# Editing a nanobody against a bacterial NAD(P)-binding domain-containing protein

The target is a bacterial NAD(P)-binding domain-containing protein: MRITVFGAAGGVGSRVVTEASRRGHEVVAVSRSVRDGFTVGDAGVAADVTRLSAGRDVVIGATRPVDGREHELAATAKALLDGVRPTGARLLLVGGASSLTRPDGVLVQDAPDFPAFLRPIALACTAQLDVVRAESEVDWTYLSPPMSLEPGTRTGAYRLGLDGLVVDGQGNSAISLEDFAVALLDEAERPRHSRSRFTVGY

The starting nanobody, numbered sequentially rather than by an antibody scheme: EVQLVESGGGLVQPGRSLTLSCAASGFNIFFPFTGWYRQAPGKQRELVAAIVNINIKYADSVKGRFTISRDNAKNSIYLQMNSLRPEDTALYYCAALDNTDVKMYWGQGTQVTVSS

The predicted pose of the binder on its target:
Amino acid sequence: MRITVFGAAGGVGSRVVTEASRRGHEVVAVSRSVRDGFTVGDAGVAADVTRLSAGRDVVIGATRPVDGREHELAATAKALLDGVRPTGARLLLVGGASSLTRPDGVLVQDAPDFPAFLRPIALACTAQLDVVRAESEVDWTYLSPPMSLEPGTRTGAYRLGLDGLVVDGQGNSAISLEDFAVALLDEAERPRHSRSRFTVGY
Amino acid sequence: EVQLVESGGGLVQPGRSLTLSCAASGFNIFFPFTGWYRQAPGKQRELVAAIVNINIKYADSVKGRFTISRDNAKNSIYLQMNSLRPEDTALYYCAALDNTDVKMYWGQGTQVTVSS
Repeated sequence: MRITVFGAAGGVGSRVVTEASRRGHEVVAVSRSVRDGFTVGDAGVAADVTRLSAGRDVVIGATRPVDGREHELAATAKALLDGVRPTGARLLLVGGASSLTRPDGVLVQDAPDFPAFLRPIALACTAQLDVVRAESEVDWTYLSPPMSLEPGTRTGAYRLGLDGLVVDGQGNSAISLEDFAVALLDEAERPRHSRSRFTVGY
Repeated sequence: EVQLVESGGGLVQPGRSLTLSCAASGFNIFFPFTGWYRQAPGKQRELVAAIVNINIKYADSVKGRFTISRDNAKNSIYLQMNSLRPEDTALYYCAALDNTDVKMYWGQGTQVTVSS
């Protein structure tokens, strides 16, 4: 497949580029700054998104919020949608975990001990999800990470969830960055969550 | 019974360095949030540094001087404090968020005093 990755220098984005290349896909790795092996572009600028998505099968948005500017996530999601729409490419967007439900049915962001420090990013991710859910034309998929998303091992094995946290037998909600990238590429190759949010975990 | 135990506090002169350690016990799970808070006399507890999954955040007052790190094999987090100032004097607390229950755990604190 022909795949464009925004946020390709980041933790998730770099594993996505590695996994897509491992599978033999043609990858365009996009960064806002000049870097060797990267194409310059801004996911927050719809014209850049259109230019870099033209002739592509899938666009993956793995950008990180800038600290203190978390509110821009919704605008970036809008720019990604607007940029992709005239191209016909599919959009896979990496989202947040805070709008998932815990096993008790309460949202992660509504837990009594949810750190106040995290409320700006939690609100921004909720707004981001609202933006993609309002889209009626683009074939989008929103992948929420589990609670813990860190460097680890590529195993190729994970479980799927919809709006609820995936937890293992020990109560952990986690996946490695490497297996998170596997899940993104599995969804890109075999669409199962068209115009919906899903999540993953071990 | 999750426990967080801080160590490494003490009295130091301005401009010197100090390393705080926090050892966690009582759970074997990933921490989606780990961090250091501090509380000076008569002030509210404030965030100093945090690791949120793969992202690190610092309070503006410590950027460029403090570095947070984590050693998952030792179930520990660290705060390297360089170029210490008298206004860094506070009780420093280690904090960690439970992976599933979204419950915050706190250590008892370690005192850092920066004075001539």

All structures and outcomes here come from comparing computed models, and none was measured.

## N53H

Binder N53, in CDR2, hydrogen-bonds to the backbone of target M147 and L149 and rests against S148 and L149. With histidine here, the design ranks worse, and the start remains the working design. H53 keeps the bond to target L149 but loses the one to M147, perhaps because a ring cannot reproduce the amide's geometry.

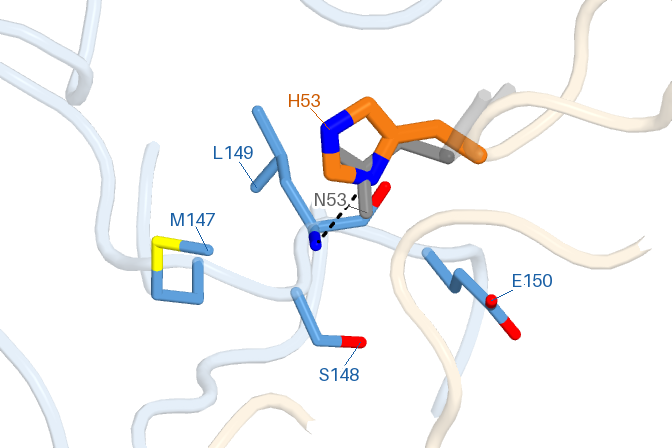
N53H beside target M147, S148, L149 and E150, with the old side chain gray, the new one orange and target residues blue. Throughout, dashed lines are the polar contacts of just the one model drawn; the discussion ignores those that don't recur across predictions.

## F30I

In CDR1, binder F30 lies against target S148 and A174. Isoleucine is predicted to strengthen binding greatly, and this becomes the working design. I30 touches target N172 instead, and the backbones of binder N28 and I30 both hydrogen-bond to that residue. N28 also reaches target Q170. The smaller side chain probably lets CDR1 settle against this stretch of the target.

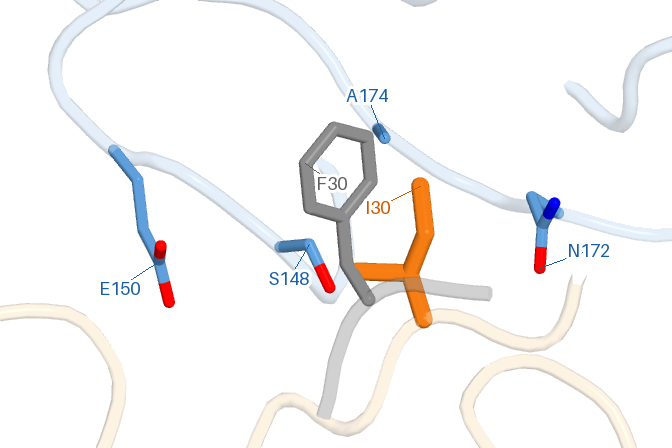
F30I with target S148, E150, N172 and A174.

## N99I

Binder N99, in CDR3, hydrogen-bonds to target S148 and the S173 backbone while touching N172 and S173. The isoleucine design ranks far worse and is dropped. I99 meets target V108 and M147, but its side chain cannot form hydrogen bonds, and the new nonpolar contacts apparently do not repay that loss. CDR2 also loses contacts.

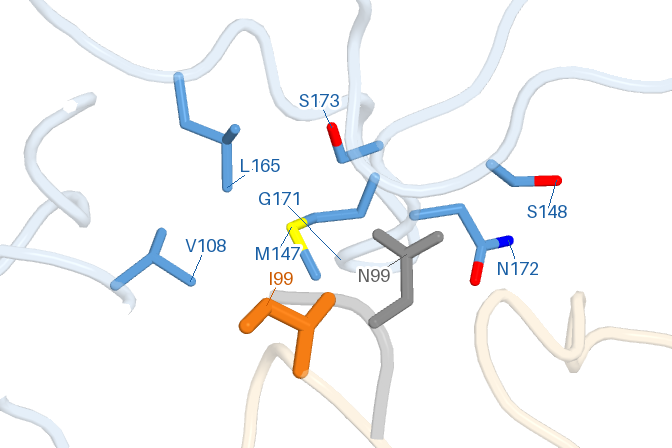
N99I among target V108, M147, S148, N172 and S173.

## D101G

Binder D101, in CDR3, hydrogen-bonds to target R102 through its backbone. Glycine is predicted to be strongly deleterious, so aspartate stays. G101 only grazes the target, the bond disappears, and binder I30 loses its hold on target N172. Glycine's flexibility may unsettle the loop, which would explain how a side-chain edit removes a backbone bond.

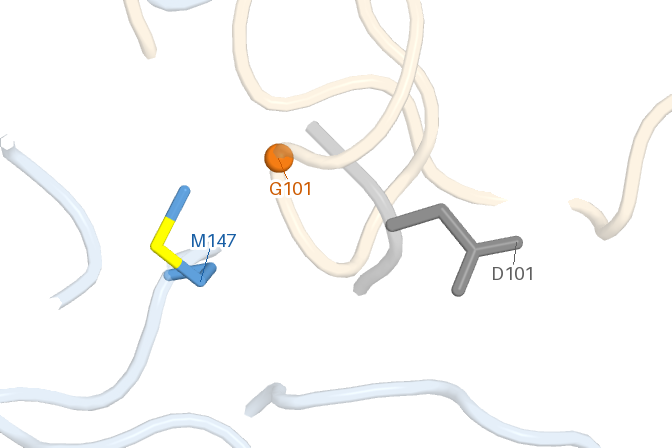
D101G near target M147, with the old binder superimposed on the new pose.

## N99S

Serine now replaces binder N99, the hydrogen-bonding partner of target S148 and S173. This design ranks better and becomes the working design. S99 gives up target S148 but keeps the bond to the S173 backbone, while binder P32 gains contact with S148. Set beside the isoleucine result, this suggests a site suited to a small polar group.

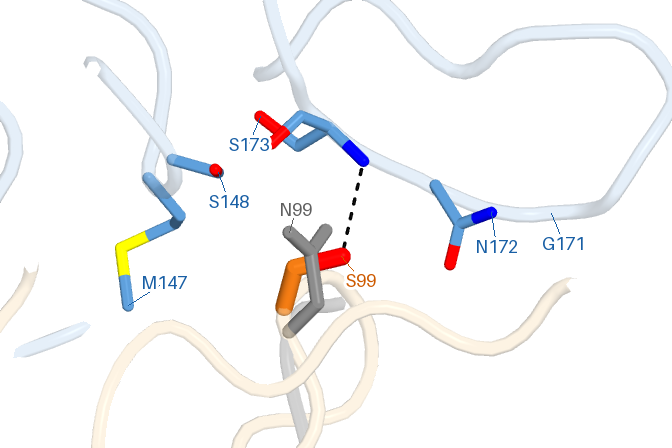
N99S with target M147, S148, G171, N172 and S173.

## D101E

This edit lengthens binder D101, whose backbone bonds to target R102, and preserves its charge. It is predicted to be neutral and is not kept. E101 makes the same bond, as expected for a contact that does not use the side chain.

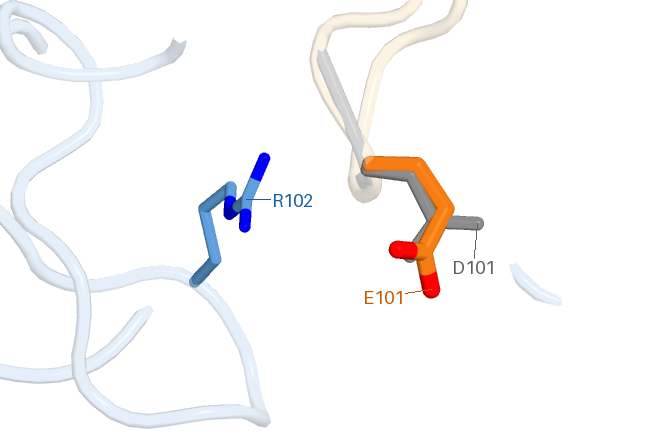
D101E beside target R102.

## I30P, A50T and K103D

Binder I30 bonds through its backbone to target N172, binder A50 in CDR2 touches target F117, and binder K103 in CDR3 only brushes target D113. With proline, threonine and aspartate in their places, the design ranks far worse and is dropped. Its placement is too uncertain to read contacts. Proline lacks a backbone NH and could disturb CDR1, but no single edit can be blamed.

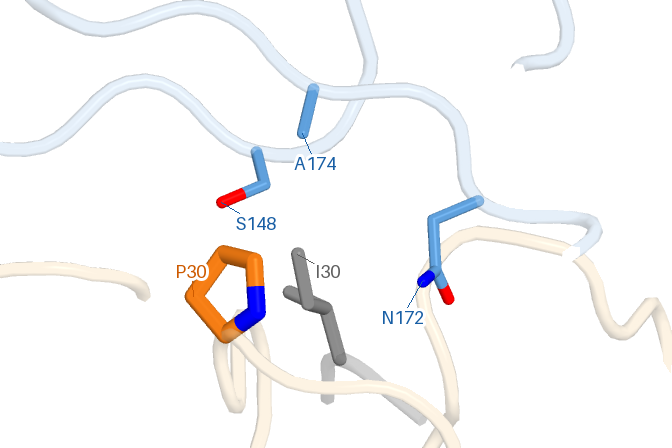
I30P near target S148, N172 and A174, with the variant superimposed on the earlier pose.

## T100V

Binder T100, in CDR3, touches target P103 and V167 and hydrogen-bonds to the backbone of G171 and S173. Valine leaves the ranking essentially unchanged, and the working design keeps threonine. V100 loses the hydrogen bonds but sits against target P103, V167, N172 and S173. The two side chains are nearly the same shape, so added packing plausibly offsets the missing hydroxyl.

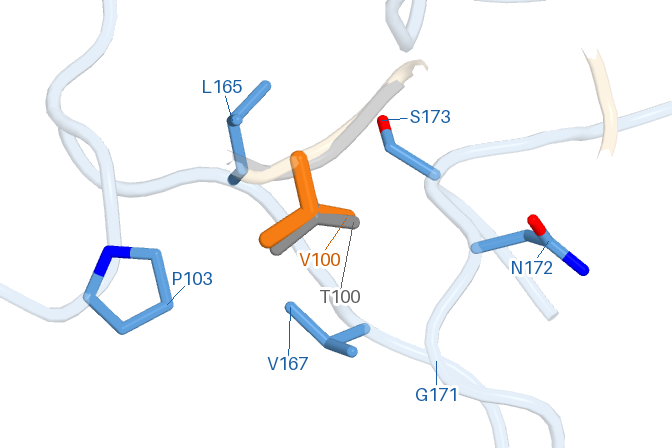
T100V among target P103, V167, G171, N172 and S173.

## T100L

Leucine puts a longer side chain where binder T100 meets target P103 and V167. The design is predicted to bind worse and is set aside. L100 loses both contacts, instead touching target G171 and forming a backbone-to-backbone bond with it. The site seems to fit compact side chains that branch close to the backbone, as threonine and valine do.

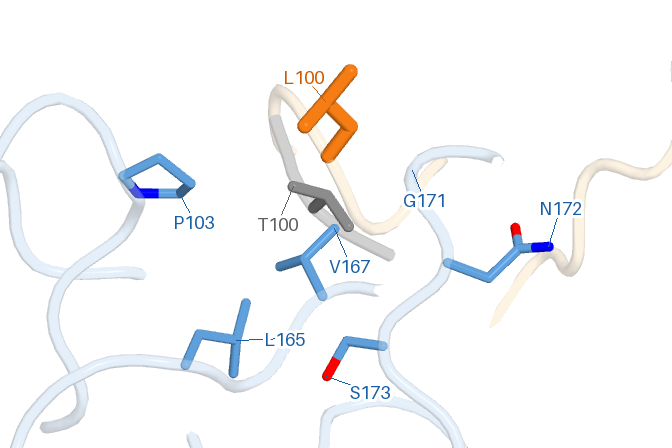
T100L with target P103, L165, V167 and G171.

## N28M

Binder N28, in CDR1, leans on target Q170 and bonds through its backbone to N172. Methionine has little effect on predicted binding and is not adopted. M28 preserves both interactions, so neither appears to need the amide side chain.

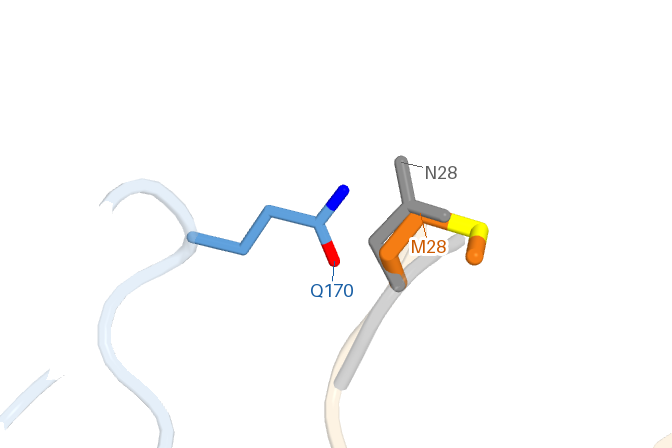
N28M beside target Q170.

## T34M

Binder T34, in CDR1, has no consistent contact with the target. The methionine design ranks level with the working design, which stays as it is. M34 has no lasting contact either, which likely explains the indifference.

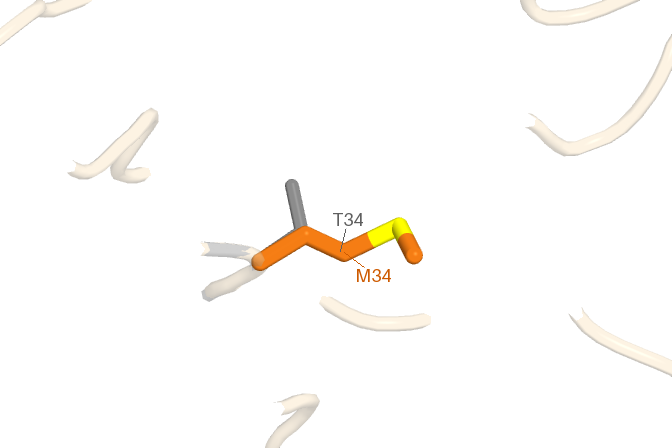
T34M, with no target residue near enough to be drawn.

## V52A, S99V and V102Q

Binder V52, in CDR2, touches target F117 and L118. In CDR3, binder S99 bonds to target S173, and binder V102 nestles among target R102, V108, A111 and F114. Changing them to alanine, valine and glutamine is predicted to destabilize the complex severely, and none is kept. No reliable pose emerges. Reduced packing, a lost hydroxyl and a polar group in a largely hydrophobic patch could each contribute.

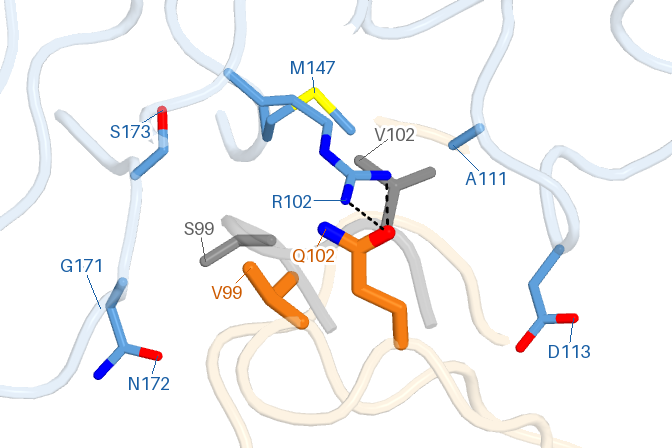
V102Q and S99V with target R102, A111, D113, M147 and S173.

## K57H

In the working design, binder K57 of CDR2 lies against target F117. Histidine is predicted to be neutral, and lysine stays. H57 touches the same ring, suggesting that either side chain can supply this contact.

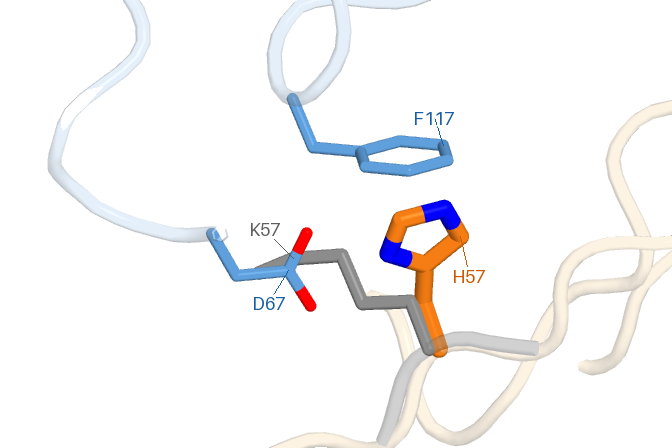
K57H with target D67 and F117.

## K57F, S99Y and M104Y

Aromatic rings replace binder K57, which touches target F117, binder S99, which bonds to target S173, and binder M104 of CDR3, which touches target D113 and P115 and bonds to D113 through its backbone. The design ranks far worse and is discarded. It cannot be placed reliably on the target. Tyrosine may be too bulky for the serine's site, though the edits' effects cannot be separated.

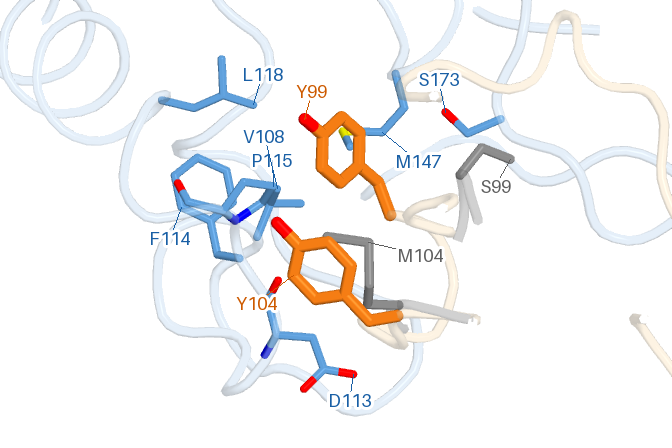
S99Y and M104Y near target D113, P115, M147 and S173, with the variant superimposed on the earlier pose.

## F33M, T100V and D101E

Binder F33, in CDR1, rests on target P115 and F117. It becomes methionine, alongside valine for binder T100, next to target P103 and V167, and glutamate for binder D101, bonded to target R102. The combination is predicted to be beneficial, and all three edits enter the working design.

M33 retains only target F117, V100 packs as it did alone, and binder N28 gains a hydrogen bond to target Q170. Binder E101 keeps its backbone bond, although it lies near the like-charged target D104. T100V and D101E are each neutral alone, but F33M is untested alone, so the gain could come from methionine or from the combination.

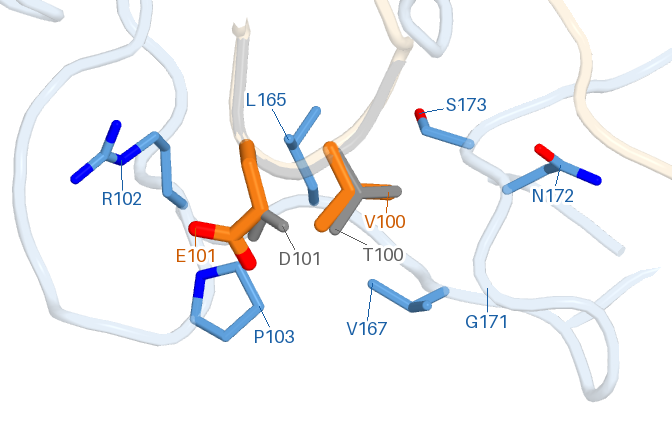
T100V and D101E with target R102, P103, V167, N172 and S173.

## E101L

Leucine removes the charge of binder E101, which sits near target D104 and bonds to R102. Predicted binding hardly changes, so glutamate stays. L101 keeps the backbone bond, and relieving the possible repulsion brings no evident gain. With aspartate, glutamate and leucine tolerated but glycine not, backbone shape probably matters more than charge.

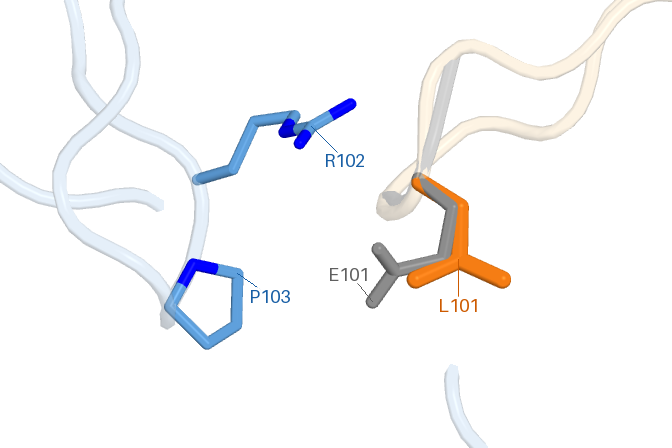
E101L beside target R102 and P103.

## N55Q, K103Y and M104N

Binder N55, in CDR2, hydrogen-bonds to target R64, binder K103 skims target D113, and binder M104 contacts target D113 and P115. Substituting glutamine, tyrosine and asparagine is predicted to weaken binding greatly, and the working design stands. The modelled pose is too uncertain to show why. Altered reach toward target R64 and poorer packing against P115 are both possibilities.

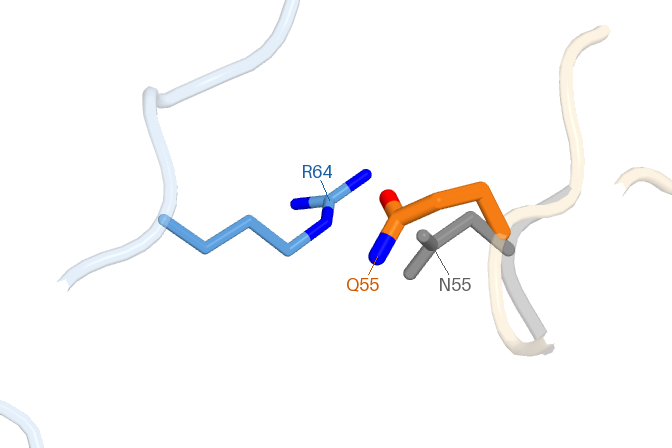
N55Q beside target R64, with the variant superimposed on the earlier pose.

## The final design

The best design carries F30I, F33M, N99S, T100V and D101E: EVQLVESGGGLVQPGRSLTLSCAASGFNIIFPMTGWYRQAPGKQRELVAAIVNINIKYADSVKGRFTISRDNAKNSIYLQMNSLRPEDTALYYCAALDSVEVKMYWGQGTQVTVSS

It ranks far better than the start, and its interface is predicted with confidence.

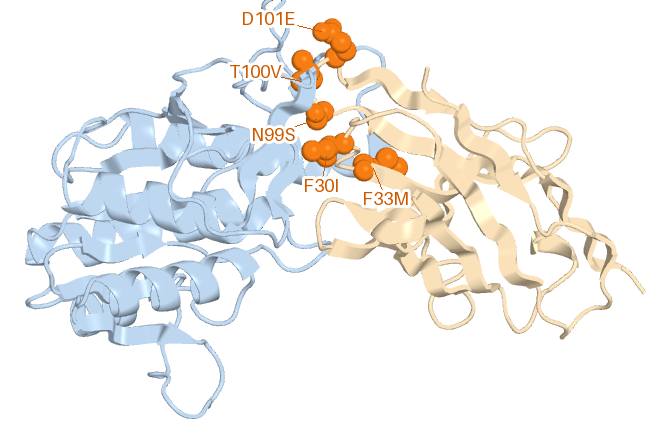
The final complex, with the target pale blue, the binder pale orange and side chains that differ from the start as orange spheres.

## What this target wants from a binder

The clearest predicted preferences lie around target Q170 to S173. The predictions favor isoleucine over phenylalanine at binder position 30, with the CDR1 backbone bonding to target N172. At binder position 99 they favor a small polar residue, serine, that bonds to the target S173 backbone. Binder position 100 suits compact threonine or valine against target P103 and V167.

The favored design also covers a hydrophobic target surface. Binder M33, L47, A50, V52 and K57 surround target F117, binder L97 and M104 meet target P115, and binder V102 sits against target V108, A111 and F114. Polar contacts complete the interface: binder N53, preferred over histidine, bonds to the backbone of target M147 and L149, binder N55 bonds to target R64, and binder K57 and R70 form salt bridges with target D67 and E150. Most of these positions are not edited singly, so their individual importance is uncertain.

The predictions tolerate methionine at binder positions 28 and 34, histidine at 57, and acidic residues or leucine at 101. They disfavor isoleucine at 99, leucine at 100 and glycine at 101. Proline at 30, valine or tyrosine at 99, and polar replacements at 102 or 104 also deserve caution, although they appear only alongside other edits.